# Side-chain replacements in a nanobody against an archaeal sulfur carrier protein

The target was the molybdopterin synthase sulfur carrier subunit from Archaea.

Target sequence: MGKVVLYGELARRAGTREINVNTTGRTVLEILFNIAEQYNIKDLLFAKGKVRPFYLILIDGKDFLTLGLLNKQIEEEKEIKVIPVFHGGKS

Starting nanobody, numbered sequentially along the chain: QVQLQESGGGLVQAGGSLRLSCAASGTISSIDIMGWYRQAPGKERELVAGILRNGETFYADSVKSRFTISRDNAKNTVYLQMNSLKPEDTAVYYCAAIVFLGGRKTYWGQGTQVTVSS

Folding the sequences together gives this model.
Amino acid sequence: MGKVVLYGELARRAGTREINVNTTGRTVLEILFNIAEQYNIKDLLFAKGKVRPFYLILIDGKDFLTLGLLNKQIEEEKEIKVIPVFHGGKS
Amino acid sequence: QVQLQESGGGLVQAGGSLRLSCAASGTISSIDIMGWYRQAPGKERELVAGILRNGETFYADSVKSRFTISRDNAKNTVYLQMNSLKPEDTAVYYCAAIVFLGGRKTYWGQGTQVTVSS
Repeated sequence: MGKVVLYGELARRAGTREINVNTTGRTVLEILFNIAEQYNIKDLLFAKGKVRPFYLILIDGKDFLTLGLLNKQIEEEKEIKVIPVFHGGKS
Repeated sequence: QVQLQESGGGLVQAGGSLRLSCAASGTISSIDIMGWYRQAPGKERELVAGILRNGETFYADSVKSRFTISRDNAKNTVYLQMNSLKPEDTAVYYCAAIVFLGGRKTYWGQGTQVTVSS
């Protein structure tokens, strides 16, 4: 069983940090769309049918959003980290 | 709007070390993520390491513990320290800068060749 790990405001709005999902044979985009509907975070994660730009989406350390991999099928059960990057963070 | 210049690639024996540099210029205050990607012949470009605006870092599993990404904000430069190099690390290494403003835009450097001989 794979999972989605939500960070920051996503986790607060969803009411959970971790969501168990089957990832094998599905795309990241499909998984995120389904959980966004189920956990009422669609407006935070999507705009005009696309994932908003200020996220880092990591699977095994790979940056799926930057590499254009959101529509690639995941071959195993994986952990998908969804990390907001905001101006208000420490640095 | 963002220009990236990589340097530091070359030929090195297995077990050796290299340090890559990427200097950013242009509208650099808009950069949200700096990172290193690599592409071996016949393979897809893959993430190696990244550093967020807030200083948090992340790594591909294949390079974890051997590679370190760091940033010098005064010079607008990110570095990739590559230790314990293996022939499998042979690739063209690309610096990338990701800007969120105006939609997500990725700027790529021209790449620097790293060749690890056995």

All structures and binding outcomes described here were predicted by computation, and none was measured.

## CDR1 and CDR2

For the binder carrying E56W, predicted association with the target was favored over the starting design. The glutamate in CDR2 had made no stable contact, whereas the tryptophan lightly brushed target I83 and V85, a nonpolar surface that probably suits an indole better than a carboxylate. Elsewhere, binder R45 and W108 gained contact with target L67, and binder R104 lost its salt bridge to target D63. This candidate became the working design.

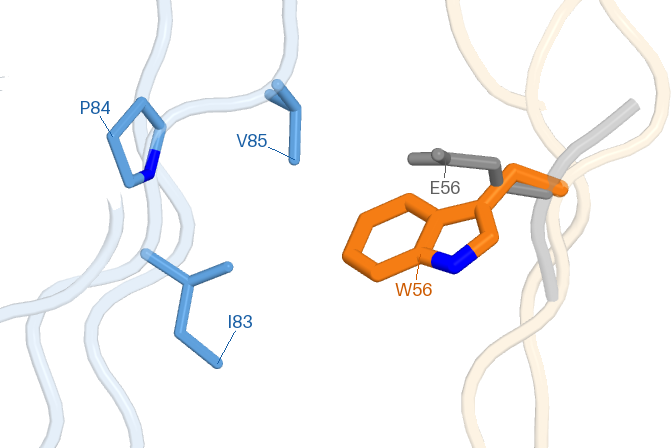
E56W near target I83, P84 and V85, with the old binder laid onto the new pose, the old side chain gray, the new one orange and target residues blue. Here and below, any dashes link polar atoms that lie close in one sampled model; the text goes by what most predictions agree on, which may be fewer bonds.

The CDR1 replacement I33W improved predicted binding. Isoleucine had only grazed target L56, while tryptophan packed against it, suggesting that the larger side chain spanned the gap better. Binder E44 gained contact with target K62 and binder W56 settled onto target V85, although binder Y37 left target T66. I33W was carried forward.

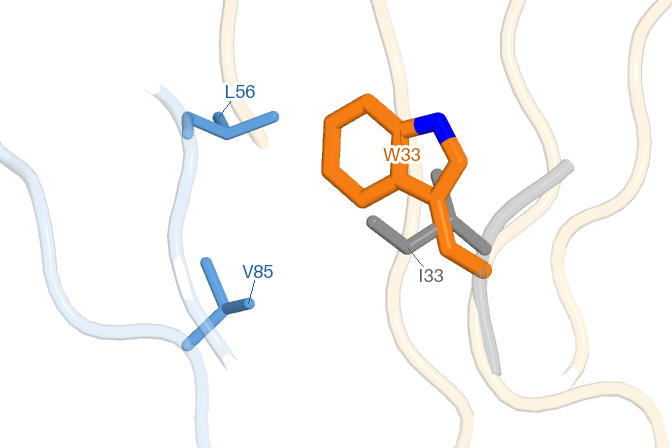
I33W with target L56 and V85.

What the N54D variant did to modelled binding, relative to the working design, was reduce it. The CDR2 asparagine had made glancing contact with target F86, and the aspartate found no steady partner. Binder R104 regained its salt bridge to target D63, but binder Y37 lost its hydrogen bond and packing there, and binder W56 came off target V85. Those losses may have outweighed the gain, and the candidate was set aside.

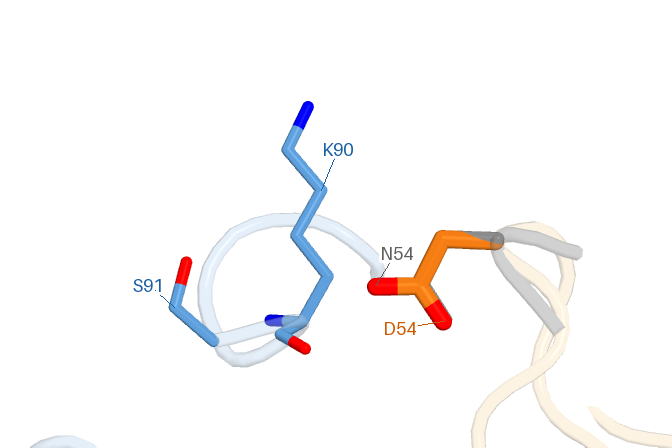
N54D with target K90 and S91, the old binder laid onto the new pose.

With D32T, the binder was predicted to hold the target far more weakly. The CDR1 aspartate had no consistent contact, whereas threonine hydrogen-bonded to the backbone of target V85 and lay against F86. However, packing was lost between binder Y37 and target D63, binder W56 and target V85, and binder I98 and target T66. The local gain may have come at the expense of the wider fit, and D32 was retained.

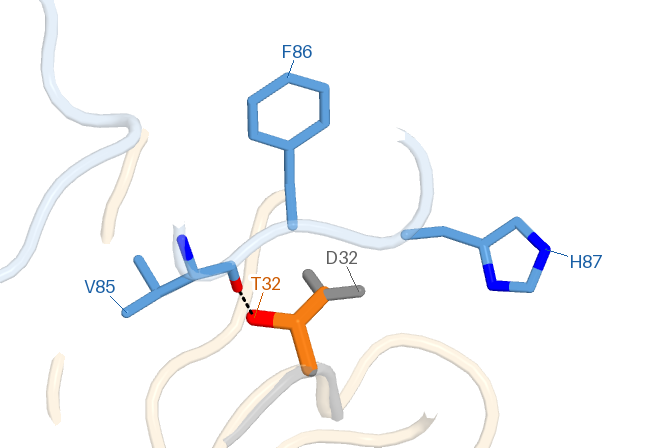
D32T with target V85, F86 and H87, the old binder laid onto the new pose.

## The loops facing target T66 and F86

For the candidate carrying I98Q, computed association was disfavored relative to the working design. The CDR3 isoleucine had rested on target T66. Glutamine formed a hydrogen bond to that residue instead, and binder T106 lost its own contact with it. Threonine offers both a methyl and a hydroxyl group, and nonpolar packing appeared to be the better way to meet it from this position. I98 stayed.

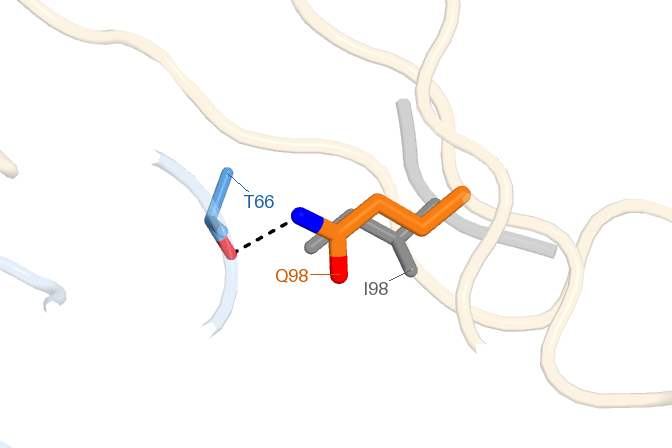
I98Q with target T66.

Together, L52Y in CDR2 and F100L in CDR3 greatly impaired predicted binding. Binder L52 had contacted target V85, while tyrosine covered P84, V85 and F86 and hydrogen-bonded to the P84 backbone. At binder position 100, leucine kept target F54 and V85 but exchanged P53 for F86. Binder E44 lost its salt bridges to target K62 and K72, and binder W56 left target V85, despite new packing by binder W33, E46 and L47. Neither replacement was tested alone, so the decline could not be assigned to either, and both were dropped.

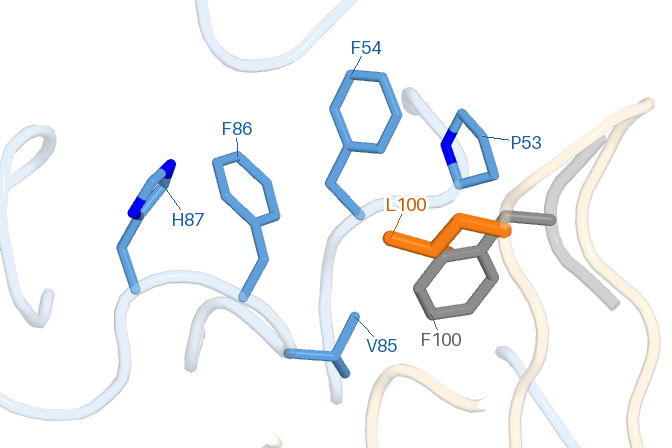
F100L with target P53, F54, V85, F86 and H87.

The effect of F100P on modelled binding was a large reduction. Phenylalanine had lain against target P53, F54 and V85, but the proline variant could not be placed reliably, so its contacts were unknown. Removing the aromatic ring and constraining the CDR3 backbone were both plausible causes. The working design kept F100.

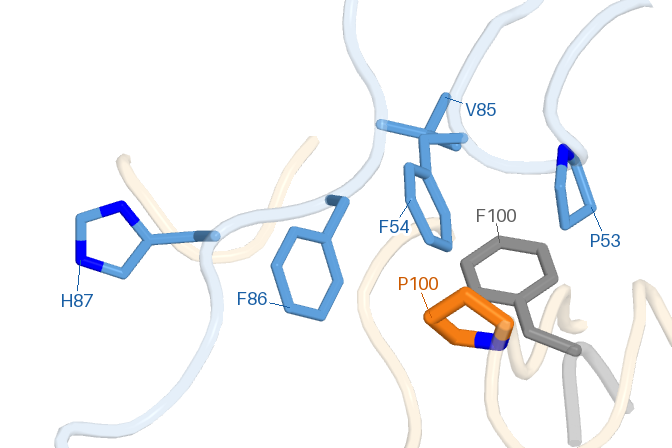
F100P with target P53, F54, V85, F86 and H87.

With D32Y, the binder's expected grip on the target was much worse. Tyrosine reached target F86, which aspartate had not engaged, and binder L47 gained target L58. Meanwhile, binder W56 lost target V85, and binder I98 and W108 both lost target T66. As with threonine, a new F86 contact from this position coincided with losses elsewhere, suggesting that aspartate supported a better overall seating. The replacement was not adopted.

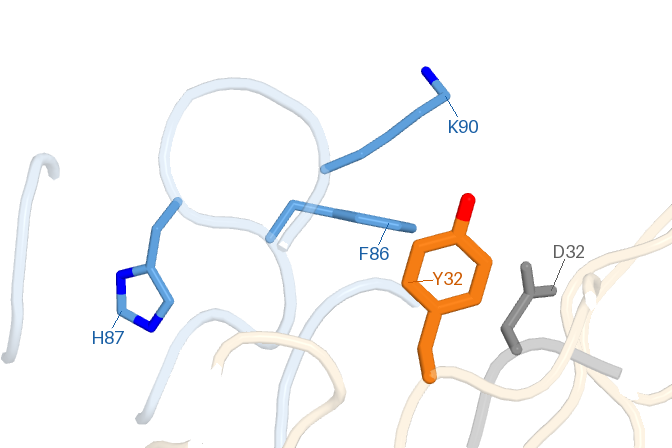
D32Y with target F86, H87 and K90.

For the binder carrying T106H in CDR3, predicted association was strongly disfavored relative to the working design. Both residues packed against target T66, so the local contact did not explain the result. Binder W33, L47 and F58 gained packing, while binder W56, I98 and W108 lost it on target V85, T66 and L67, respectively. The bulkier ring may have shifted the binder across the surface. T106 remained.

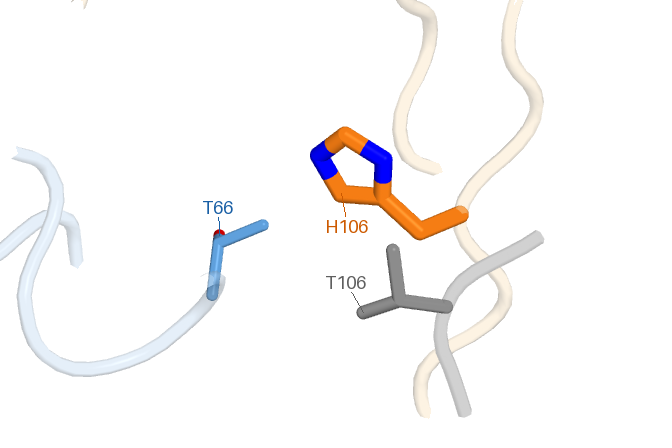
T106H with target T66.

## CDR2 and CDR3 around target V85 and H87

Combining N54D in CDR2 with K105P in CDR3 improved computed binding. Binder D54 now lay against target H87, where asparagine had only skimmed F86. Neither lysine nor proline at binder position 105 made a lasting contact. The salt bridge from binder E44 to target K62 was lost, as was packing of binder T106 on target T66.

Because N54D alone had been unfavorable in the same working design, the proline made the difference in that setting, perhaps by restricting CDR3 next to binder R104. K105P was never tested by itself, so whether it needed D54 remained open. Both replacements were carried forward.

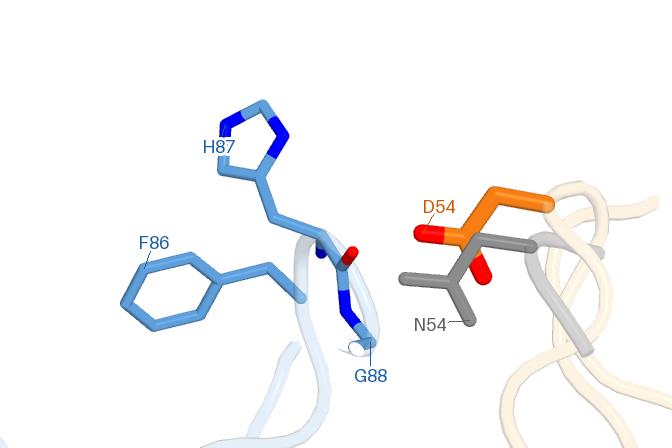
N54D with target F86, H87 and G88.

What L52M did to predicted binding, relative to the new working design, was improve it. Leucine had touched target V85 and F86, whereas methionine contacted only V85, and the salt bridge from binder E44 to target K62 returned. The flexible, unbranched side chain may have fitted more easily, although the local contacts did not establish why it helped. M52 entered the working design.

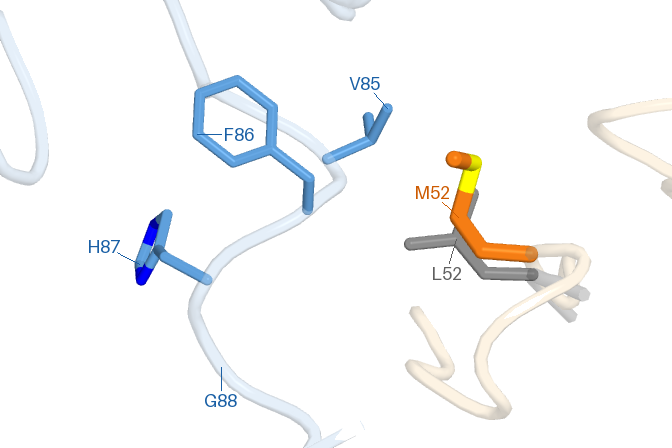
L52M with target V85, F86, H87 and G88.

With M52I, the binder was predicted to grip the target about as well as before. Isoleucine preserved the contact with target V85 and added F86. The position thus appeared to tolerate a branched aliphatic residue as well, with no evident benefit from the extra contact. The working design kept methionine.

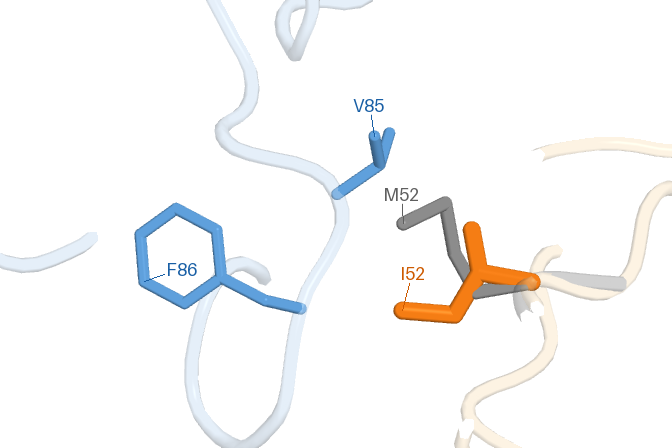
M52I with target V85 and F86.

For the candidate carrying F100W, modelled association was disfavored relative to the working design. Tryptophan retained the contacts of phenylalanine with target P53, F54 and V85 and extended to F86, while binder E44 lost its salt bridge to target K62. The larger ring may have been harder to accommodate among the existing side chains, and it was not kept.

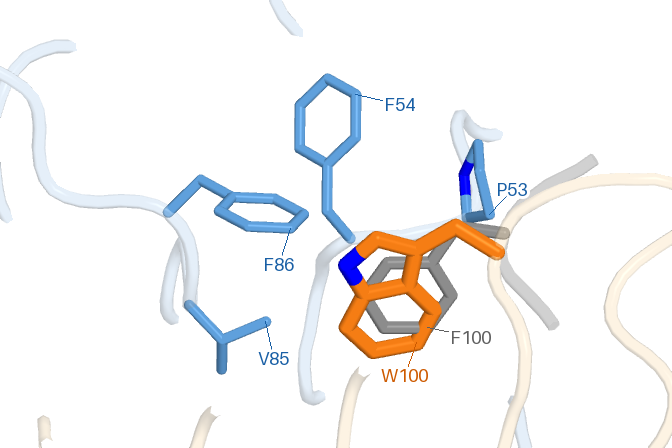
F100W with target P53, F54, V85 and F86.

The reversion W56E severely impaired predicted binding. By this stage the tryptophan packed against target V85 and H87, and glutamate managed only a marginal contact with H87. Binder F58 gained target I83, but the salt bridge between binder E44 and target K62 disappeared. In agreement with the first candidate, this patch seemed to prefer a broad ring to an acidic side chain. W56 was retained.

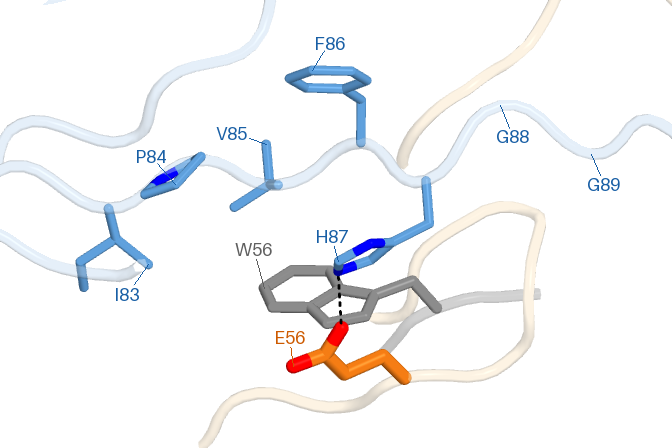
W56E with target I83, P84, V85, F86, H87, G88 and G89.

What M52I and F100W together did to computed binding was essentially nothing. Isoleucine contacted target V85 as methionine had, and tryptophan covered target P53, F54 and V85 as phenylalanine had. Binder R104 lost its hydrogen bond to the backbone of target Y55. Since F100W alone had been unfavorable, isoleucine apparently offset its cost, possibly by leaving more room around their shared partner, target V85. The working design was unchanged.

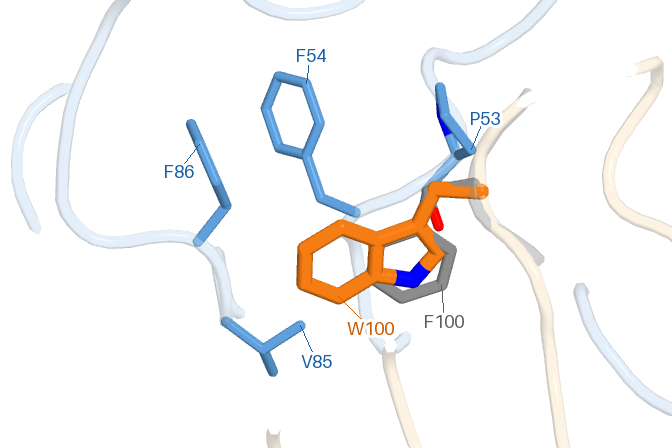
F100W, in the candidate also carrying M52I, with target P53, F54, V85 and F86.

With W56E and F100W, the binder's predicted hold on the target was far weaker. Glutamate gave up the packing on target V85 and H87 and found no stable alternative, while tryptophan at binder position 100 met the same target residues as phenylalanine. Each replacement had been unfavorable alone, and those results suggested that W56E accounted for the larger share. Neither was adopted.

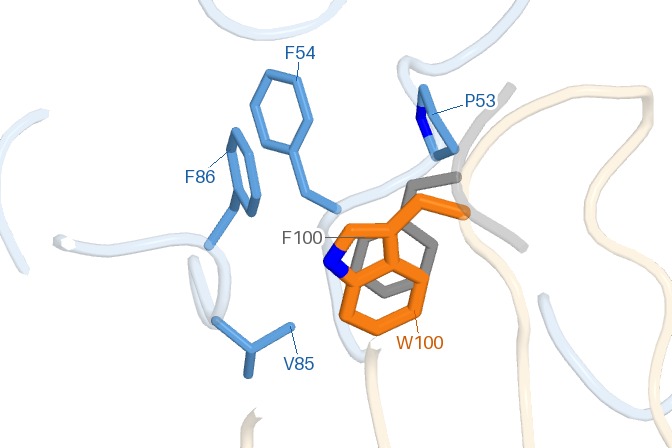
F100W, in the candidate also carrying W56E, with target P53, F54, V85 and F86.

## The target strand bearing L56 and L58

For the binder carrying F58N in CDR2, predicted association was strongly disfavored relative to the working design. Phenylalanine had spanned target L56 and L58, whereas asparagine reached only L56. Binder W56 gained contact with target L56, and binder L47 lost it. A small polar amide was probably a poor cover for these leucines, and F58 stayed.

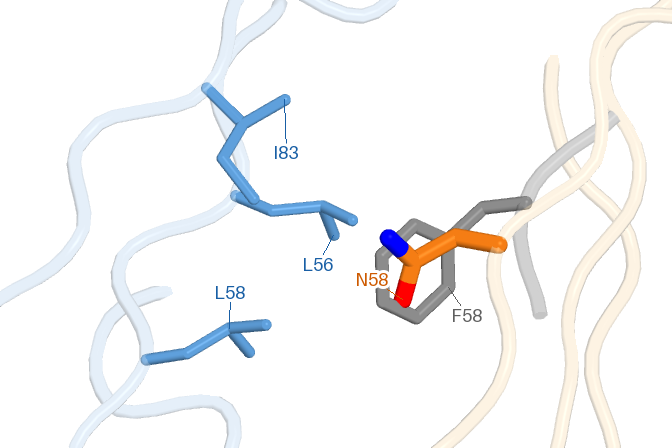
F58N with target L56, L58 and I83.

## The interface as a whole

The best design carried I33W, L52M, N54D, E56W and K105P. Its predicted binding was far better than that of the starting nanobody, and its interface was modelled with confidence.

Final sequence: QVQLQESGGGLVQAGGSLRLSCAASGTISSIDWMGWYRQAPGKERELVAGIMRDGWTFYADSVKSRFTISRDNAKNTVYLQMNSLKPEDTAVYYCAAIVFLGGRPTYWGQGTQVTVSS

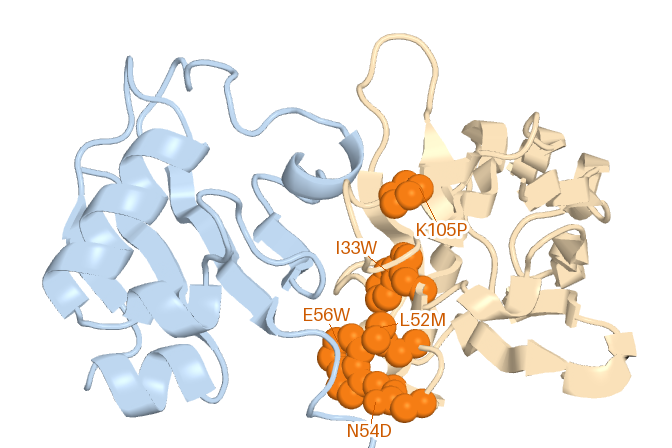
The whole final complex, with the target pale blue, the binder pale orange and the side chains that differ from the start as orange spheres.

The predictions favored hydrophobic coverage of the target's strands and adjoining loops. On the binder, this meant tryptophan at 33 for target L56, phenylalanine at 58 for target L56 and L58, tryptophan at 56 for target V85 and H87, and phenylalanine at 100 for target P53, F54 and V85. Methionine or isoleucine suited binder position 52 against target V85, and isoleucine suited position 98 against target T66. Aspartate at binder position 54 was favored only alongside proline at 105.

Unvaried residues completed the modelled interface. Binder R104 hydrogen-bonded to target T66 and the backbone of P53 and Y55, binder Y37 to target D63, and the backbone of binder L47 to that of target G61. Binder E44 paired with target K62 and K72, while binder R45 and W108 covered target L67.

Within the binder, the predictions argued against glutamate at 56, polar amides at 58 or 98, histidine at 106, threonine or tyrosine at 32, and the L52Y and F100L pair. At position 100 they disfavored proline and tolerated tryptophan only with I52. No candidate that added packing on target F86 improved predicted binding, so the predictions favored preserving the fit across the whole surface over reaching for that residue.